The target is a KTSC domain-containing protein.

Target sequence: MQTLEINSRNISHVLYQHLLLTVVLRTGERFIYKLIEASTFKDFIDSADRDKFYRSHIEANKKFKRIQLFV

Starting antibody Fv, numbered sequentially along each chain: VH: EVQLVQSGAEVKKPGSSVKVSCKASGGTFSEALISWVRQAPGQGLEWMGVIFVFDGDTDYAQKFQGRVTITADESTSTAYMELSSLRSEDTAVYYCARLPSDEDPRPYTYWGQGTLVTVSS VL: NFMLTQPHSVSESPGKTVTISCTRSSGNIRYYNVQWYQQRPGSAPTTVIYRGNQRASGVPDRFSGSIDSSSNSASLTISGLKTEDEADYYCQSAGDSPVYLVFGGGTKLTVL

This is the structural model for those sequences.
């Protein structure tokens, strides 16, 4: 379990642990996505445009339970 | 409305363990993130760890790694914090807190009333 | 990680205004939410400000929060100070872990 710096236009950093993806945006918004397979996480990290991959394959995909944290 | 009610005060000897309970009412417990925070006498607030109730996953502050265990029982809507190998410096008030998320009626933290644990010889 | 630094104590007379600072040692404070908690002696903390500048339910509008990115700090401002405001105040923000919480050292507010 470790934090990964993304530093894209919209994403500050992420954390992936046991099918749980945490995304911290540069706005300070913090989201947790349940049931993210390791292959999906790897595809996200390896993508050429991580912001686009995030929007289209993770944020828009309703099979992943999303929780916004206000911490 | 979410309420968190904790178990009563405890007096413990060094080297023993304590298990504090935190019963939640209101809200949806299965979606809760329950954190534990302690406060030694005259001191500030210190984060100990969290449990993600929906899958039982936990994360602990490095200071407590190996001594703290946080669990949850969905059937009773109760979270637990167990601290082992107690020392006198573990004397503190222990709080459970429900972390704010969009699964909750309010976007800010709910606190339990606190549980005093005294560790003395 | 990081620290949140608060003054140890502040004091002011009833009816006046007090400001309590909270400075983040690393990471840009604007990327992390800041909560402010009030704690009276013998009581659990209660939220007064969340997400930097939002008042919790039931908190008077004389309590306000702000973020200053240039000094990497948050502030809690209490105007029209009342004796009932005498308490300890803690700021709190998140670390890199999704729920790794860091608390400031706390500020004792005295109303004289």
């Amino acid at each position: 379990m470790q934090t990964l710096e993304i530093n894209s236009r919209n994403i500050s950093h992420v954390l992936y642990q046991h099918l749980l993806l945490t995304v911290v945006l540069r706005t300070g918004e913090r989201f947790i996505y349940k049931l993210i397979e390791a292959s999906t996480f790897k595809d996200f990290i390896d993508s050429a445009d991580r912001d686009k991959f995030y929007r289209s394959h993770i944020e828009a995909n309703k099979k992943f339970k999303r929780i916004q944290l206000f911490v | 409305e979410v309420q968190l009610v904790q178990s009563g005060a405890e007096v413990k000897k060094p080297g023993s363990s304590v298990k504090v309970s935190c019963k939640a009412s209101g809200g949806t417990f299965s979606e809760a993130l329950i954190s534990w925070v302690r406060q030694a006498p005259g001191q500030g607030l210190e984060w100990m760890g969290v449990i993600f109730v929906f899958d039982g996953d936990t994360d602990y502050a490095q200071k407590f790694q190996g001594r703290v265990t946080i669990t949850a029982d969905e059937s009773t809507s109760t979270a637990y914090m167990e601290l082992s190998s107690l020392r006198s410096e573990d004397t503190a008030v222990y709080y459970c807190a429900r972390l704010p998320s969009d699964e909750d009626p309010r976007p800010y933290t709910y606190w339990g009333q606190g549980t005093l644990v005294t560790v003395s010889s | 990680n990081f620290m949140l630094t608060q003054p140890h104590s502040v004091s002011e007379s009833p009816g006046k205004t007090v400001t309590i600072s909270c400075t983040r040692s690393s990471g840009n404070i604007r990327y992390y939410n800041v909560q402010w908690y009030q704690q009276r002696p013998g009581s659990a903390p209660t939220t007064v400000i969340y997400r930097g500048n939002q008042r919790a339910s039931g908190v008077p509008d004389r309590f306000s929060g702000s973020i200053d990115s240039s000094s990497n700090s948050a502030s809690l401002t209490i105007s029209g100070l009342k004796t009932e405001d005498e308490a300890d105040y803690y700021c709190q923000s998140a670390g890199d872990s999704p729920v790794y919480l860091v608390f400031g050292g706390g500020t004792k507010l005295t109303v004289l």

All structures and binding effects described here are computed predictions, not measurements.

Light Ala94, in CDR-L3, rests against target Val71. What happens on mutating light Ala94 to Leu?

The variant outperforms the starting design in silico and becomes the incumbent. Leucine keeps the Val71 contact and also reaches target Arg30, probably filling space that alanine's methyl group leaves empty.

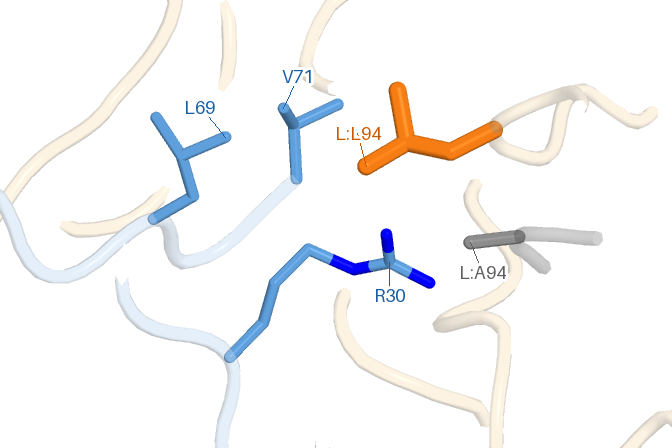
Light Ala94 to Leu, with the old side chain gray, the new one orange, and target Arg30, Leu69 and Val71 blue. The close-ups each come from a single predicted structure, whose polar contacts are dashed; the text follows the consensus of the predictions, so the two can differ.

Heavy Val53 in CDR-H2 makes no lasting target contact, and heavy Thr109 in CDR-H3 grazes target Val71. How do Val53 to Pro and Thr109 to Val fare together?

They are predicted to weaken binding greatly, and the incumbent stays. No reliable binding arrangement emerges. Proline may distort CDR-H2, but this trial cannot separate the two mutations.

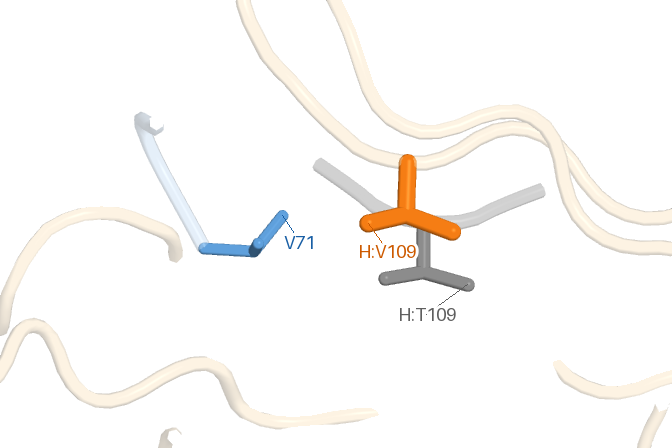
Heavy Thr109 to Val, beside target Val71.

Light Ser97, in CDR-L3, brushes target Met1 and Leu15. What does Ser97 to Gly do?

It outperforms the incumbent in silico by a wide margin and is kept. Glycine adds only a faint contact with target Arg30, too little to explain the gain. It may allow a loop conformation that serine disfavors.

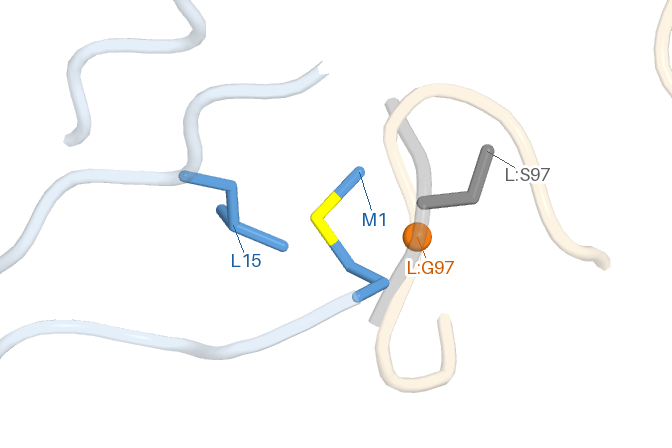
Light Ser97 to Gly, with target Met1 and Leu15.

In CDR-L1, light Asn33 hydrogen-bonds to the backbone of target Phe70 and lies against target Val71. What follows from Asn33 to Pro?

Predicted binding is essentially unchanged, so the incumbent stands. Proline keeps the Val71 contact but gives up the hydrogen bond. Its restraint of the loop, or a new contact between light Val99 and target Leu69, may compensate.

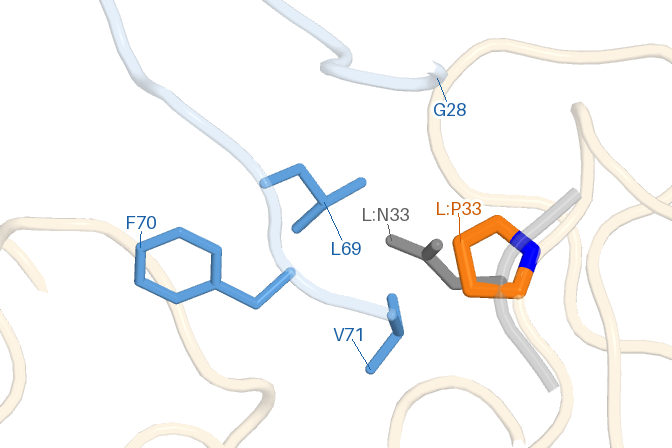
Light Asn33 to Pro, near target Leu69, Phe70 and Val71.

Heavy Ser101, in CDR-H3, skims the target from Ile67 to Phe70. How does Ser101 to Met compare?

It underperforms in silico and is dropped. Methionine presses against target Ile67, but heavy Glu31 and Asp102 lose their respective salt bridges to target Lys65 and Arg66. The longer side chain may push its surroundings out of position.

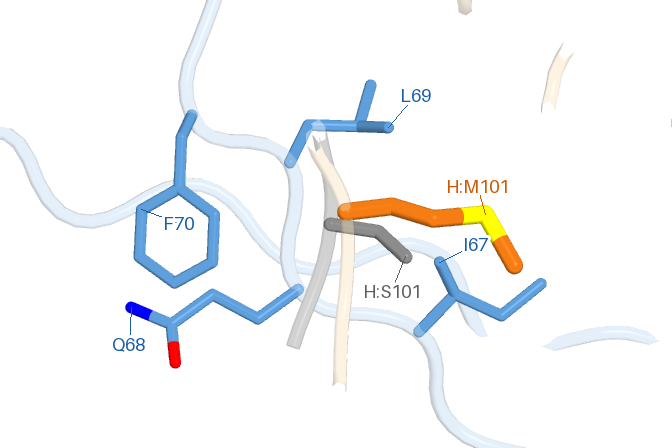
Heavy Ser101 to Met, along target Ile67 to Phe70.

Heavy Phe52, in CDR-H2, sits against target Ile32, Lys34 and Ile67. What is the effect of Phe52 to Val?

Binding is predicted to weaken sharply, so phenylalanine stays. The variant cannot be placed on the target with confidence. Valine is hydrophobic too, but probably too short to span the strand surface that the ring covers.

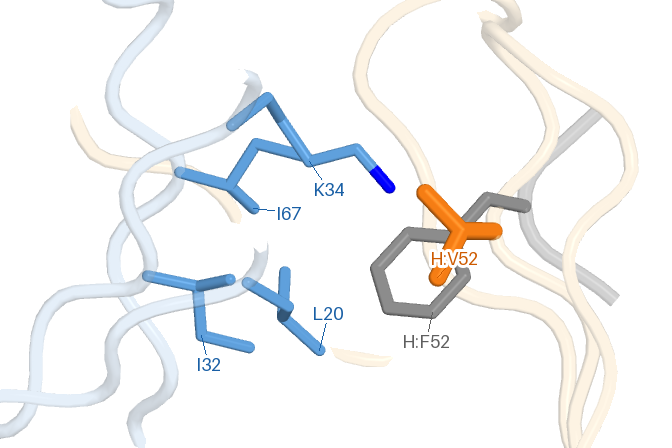
Heavy Phe52 to Val, with target Leu20, Ile32, Lys34 and Ile67.

What about heavy Ser101 to Gly, which removes the side chain lying loosely beside target Ile67 to Phe70?

This variant underperforms the incumbent in silico and is set aside. Glycine only grazes target Gln68 and Phe70, while heavy Asp102 loses its salt bridge to target Arg66 and heavy Pro107 its packing against Phe70. Added flexibility may unsettle CDR-H3.

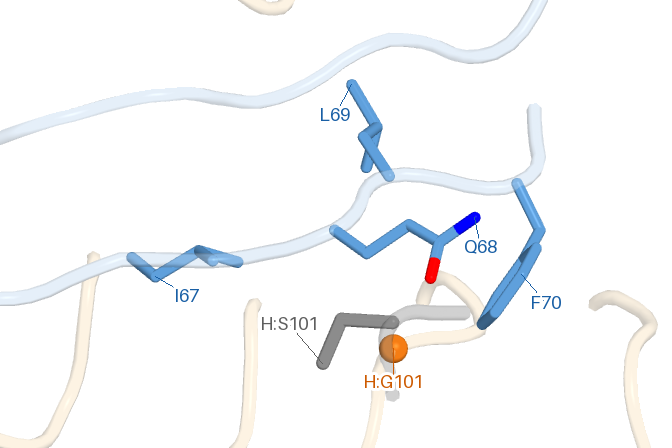
Heavy Ser101 to Gly, along target Ile67 to Phe70.

Heavy Pro100, in CDR-H3, shares a backbone hydrogen bond with target Phe70 and nestles against both Phe70 and Val71. How does Pro100 to Asn fare?

It is predicted to weaken binding severely and is discarded. Asparagine retains only glancing contacts, and hydrogen bonds to the target backbone disappear here, at heavy Asp102 and at light Asn33. Proline's ring likely supplies both nonpolar packing and the shape that aligns the loop with the target's C-terminal segment.

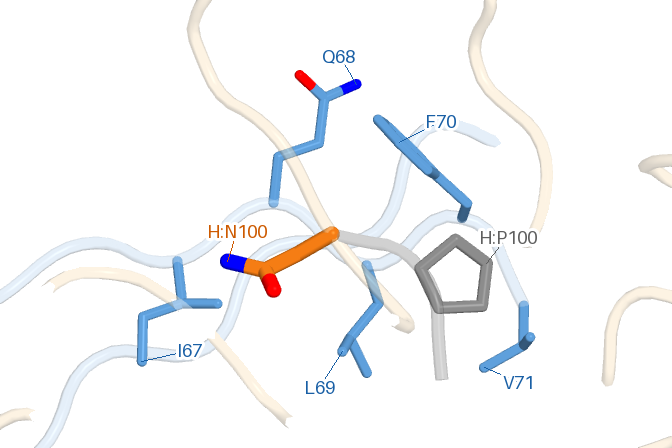
Heavy Pro100 to Asn, along target Ile67 to Val71.

Heavy Thr109 has only a marginal contact with target Val71. What comes of Thr109 to Leu?

The mutant underperforms in silico, leaving the incumbent in place. Leucine engages Val71 no more closely, while light Tyr31 loses contacts with target Val24 and Arg30. The cost seems indirect, perhaps because a β-branched residue better supports the base of CDR-H3.

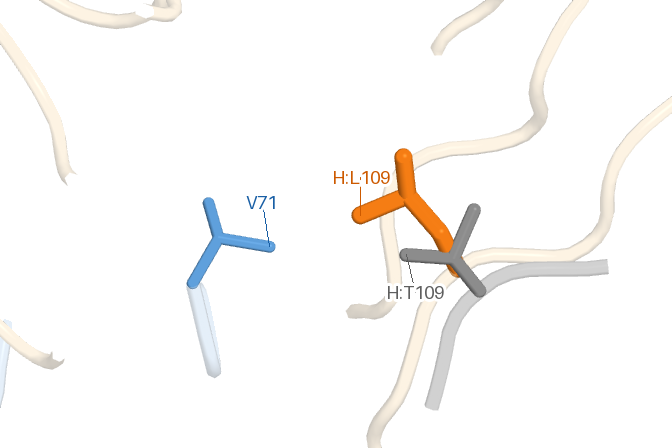
Heavy Thr109 to Leu, beside target Val71.

Heavy Glu103, in CDR-H3, has no consistent target partner, while light Asn33 contacts target Phe70 and Val71. What happens when heavy Glu103 to Phe accompanies light Asn33 to Pro?

The pair is predicted to strengthen binding, and both mutations enter the incumbent. Heavy Phe103 settles on target Ile67, light Pro33 stays against Val71, and light Arg30 gains a hydrogen bond to the backbone of target Arg26. Since the proline alone is neutral, the new hydrophobic contact with Ile67 is the likelier source of the gain.

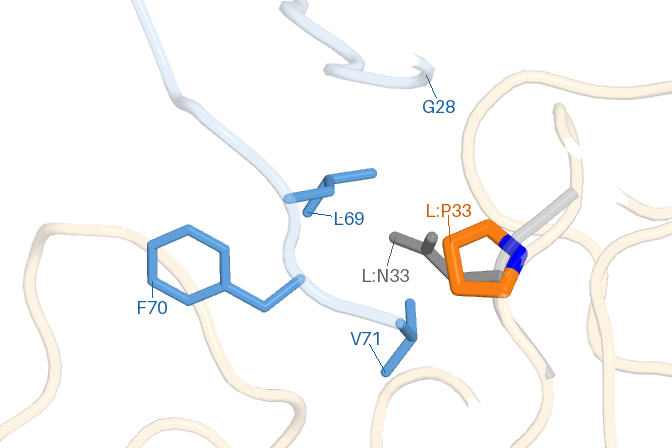
Light Asn33 to Pro, with target Gly28, Leu69, Phe70 and Val71.

Heavy Pro100 lies against target Phe70 and Val71, and light Asp96 in CDR-L3 brushes target Thr3 and Leu15. How do heavy Pro100 to Met and light Asp96 to Val perform together?

They underperform badly in silico, and neither is kept. Methionine preserves the backbone hydrogen bond and packing with Phe70 but loses Val71, while the new valine merely grazes target Met1. Losing proline's shape is a plausible cause, although either mutation could contribute.

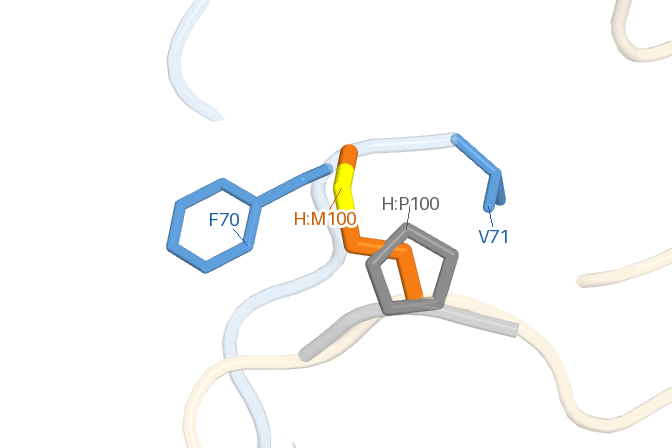
Heavy Pro100 to Met, with target Phe70 and Val71.

In CDR-L3, light Gly97 skims target Leu15 and Arg30, and light Pro98 rests on target Gln17 and Leu20. What do Gly97 to His and Pro98 to Glu do?

Together they are predicted to weaken binding greatly, so the incumbent holds. The antibody adopts a different pose, with the histidine just reaching target Glu37 and the new glutamate finding no stable partner. The glycine and proline may form a compact turn that larger polar residues cannot reproduce.

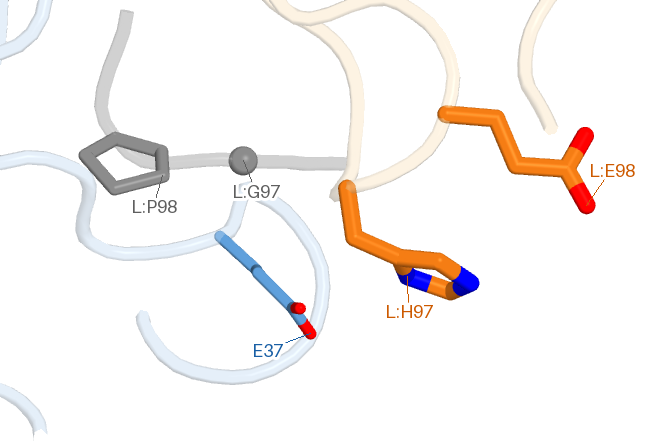
Light Gly97 to His and Pro98 to Glu near target Glu37, with the old binder laid onto the new pose.

Heavy Pro107, in CDR-H3, now only brushes target Phe70, while light Pro98 meets target Gln17 and Leu20. What results from heavy Pro107 to Val with light Pro98 to Ser?

In silico, the variant underperforms by a large margin and is rejected. Valine sits closer against Phe70, and serine trades proline's partners for target Ile32 and a hydrogen bond to target Thr22. Heavy Phe52 also loses target Leu20. The new contacts may not repay the loosening of two loops.

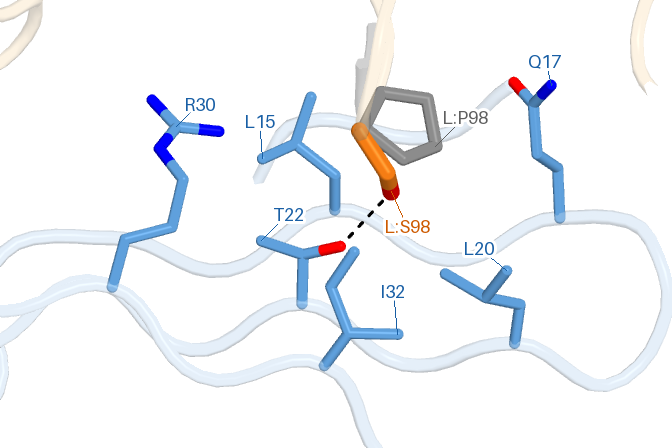
Light Pro98 to Ser, with target Gln17, Leu20, Thr22 and Ile32.

Heavy Ser101 lightly touches target Ile67 to Phe70, and heavy Phe103 covers Ile67. How does the design respond to Ser101 to Thr plus Phe103 to Ser?

It roughly matches the incumbent in silico and is not adopted. Position 103 lets go of the target, but threonine now contacts Ile67, suggesting that either position can supply this packing.

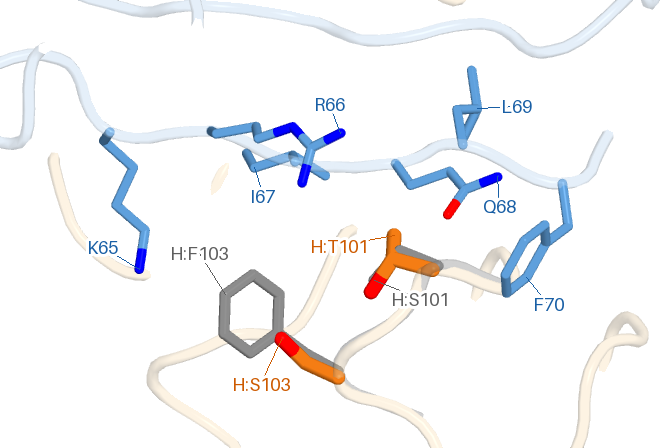
Heavy Ser101 to Thr and Phe103 to Ser, along target Lys65 to Phe70.

Light Tyr31, in CDR-L1, lies across target Ser12, His13, Val24 and Arg26, and its backbone hydrogen-bonds to target Arg30. What if light Tyr31 to Phe is combined with heavy Pro100 to Gln, at the contact with target Phe70 and Val71?

Binding is predicted to weaken, and both mutations are dropped. The new phenylalanine keeps tyrosine's contacts and adds target Gly28, whereas glutamine holds Phe70 but loses Val71. That points toward the missing proline, though neither mutation is tested alone.

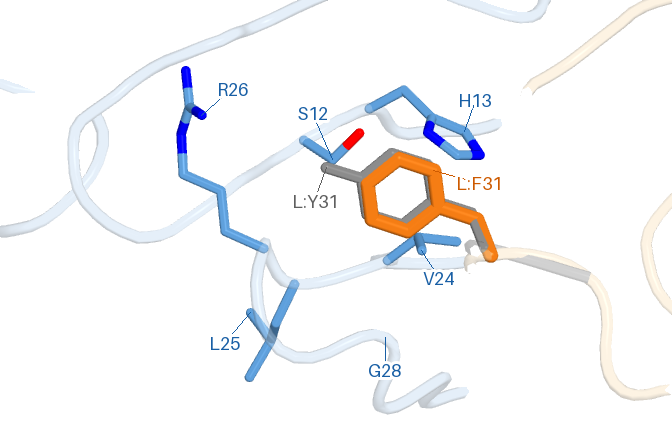
Light Tyr31 to Phe, with target Ser12, His13, Val24, Arg26 and Gly28.

Heavy Glu31, in CDR-H1, forms a salt bridge with target Lys65, and heavy Ser101 grazes target Ile67 to Phe70. Where do Glu31 to Asp and Ser101 to Thr leave the design?

Predicted binding stays about level, and the incumbent remains. Aspartate preserves the salt bridge and threonine reaches Ile67, which may add little when heavy Phe103 already covers it.

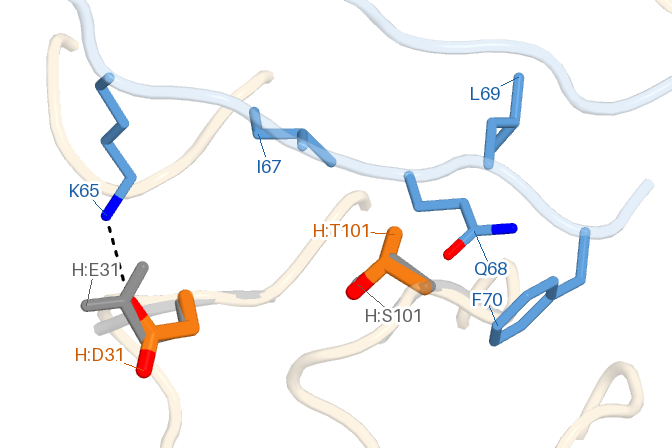
Heavy Glu31 to Asp and Ser101 to Thr, with target Lys65 and Ile67 to Phe70.

At the same loose contact with target Ile67 to Phe70, what does heavy Ser101 to Lys do?

It underperforms drastically in silico and is not kept. No dependable complex is predicted. Lysine probably crowds the site as methionine may, while also bringing positive charge near target Lys65 and Arg66.

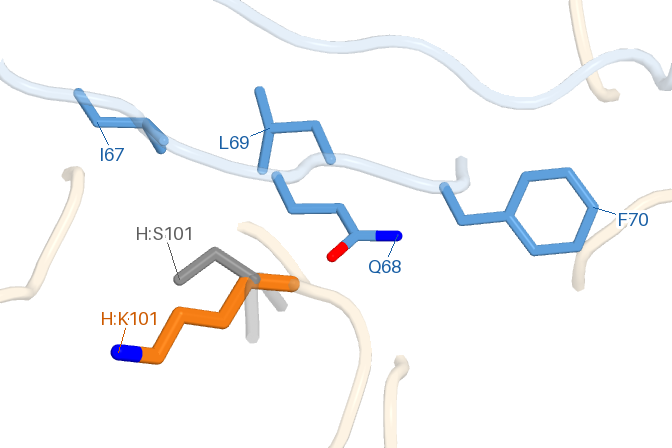
Heavy Ser101 to Lys, along target Ile67 to Phe70.

The best design overall carries heavy Glu103 to Phe with light Asn33 to Pro, Ala94 to Leu and Ser97 to Gly, and it far outperforms the start in silico.

Its sequence: VH: EVQLVQSGAEVKKPGSSVKVSCKASGGTFSEALISWVRQAPGQGLEWMGVIFVFDGDTDYAQKFQGRVTITADESTSTAYMELSSLRSEDTAVYYCARLPSDFDPRPYTYWGQGTLVTVSS VL: NFMLTQPHSVSESPGKTVTISCTRSSGNIRYYPVQWYQQRPGSAPTTVIYRGNQRASGVPDRFSGSIDSSSNSASLTISGLKTEDEADYYCQSLGDGPVYLVFGGGTKLTVL

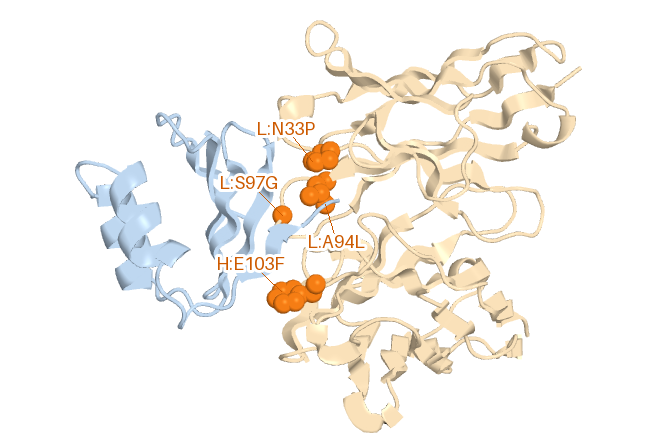
The final complex, with the target pale blue, the binder pale orange and side chains that differ from the start as orange spheres.

The predictions favor a binder that grips the target from Ile67 to Val71 through backbone pairing and nonpolar packing. Heavy Pro100 and Asp102 hydrogen-bond to that backbone, heavy Leu99 and light Leu94 and Pro33 gather around Val71, and heavy Phe103 covers Ile67, a job that threonine at heavy 101 appears able to take over.

On the neighboring strands, the modelled interface uses aromatic rings at heavy 52 and 54 and light 31. Acidic side chains meet the target's lysines, with heavy Glu31 at Lys65 and heavy Asp55 and Asp57 at Lys34. In CDR-L3, the predictions favor glycine at light 97, followed by proline.

They argue against shrinking heavy Phe52, replacing heavy Pro100, placing leucine at heavy 109, or exchanging the small hydroxyl side chain at heavy 101 for glycine or a long residue. Replacing light Pro98 also looks risky, though that evidence comes only from paired mutations. Extra contacts seem to help only when the loops keep their fit to the target.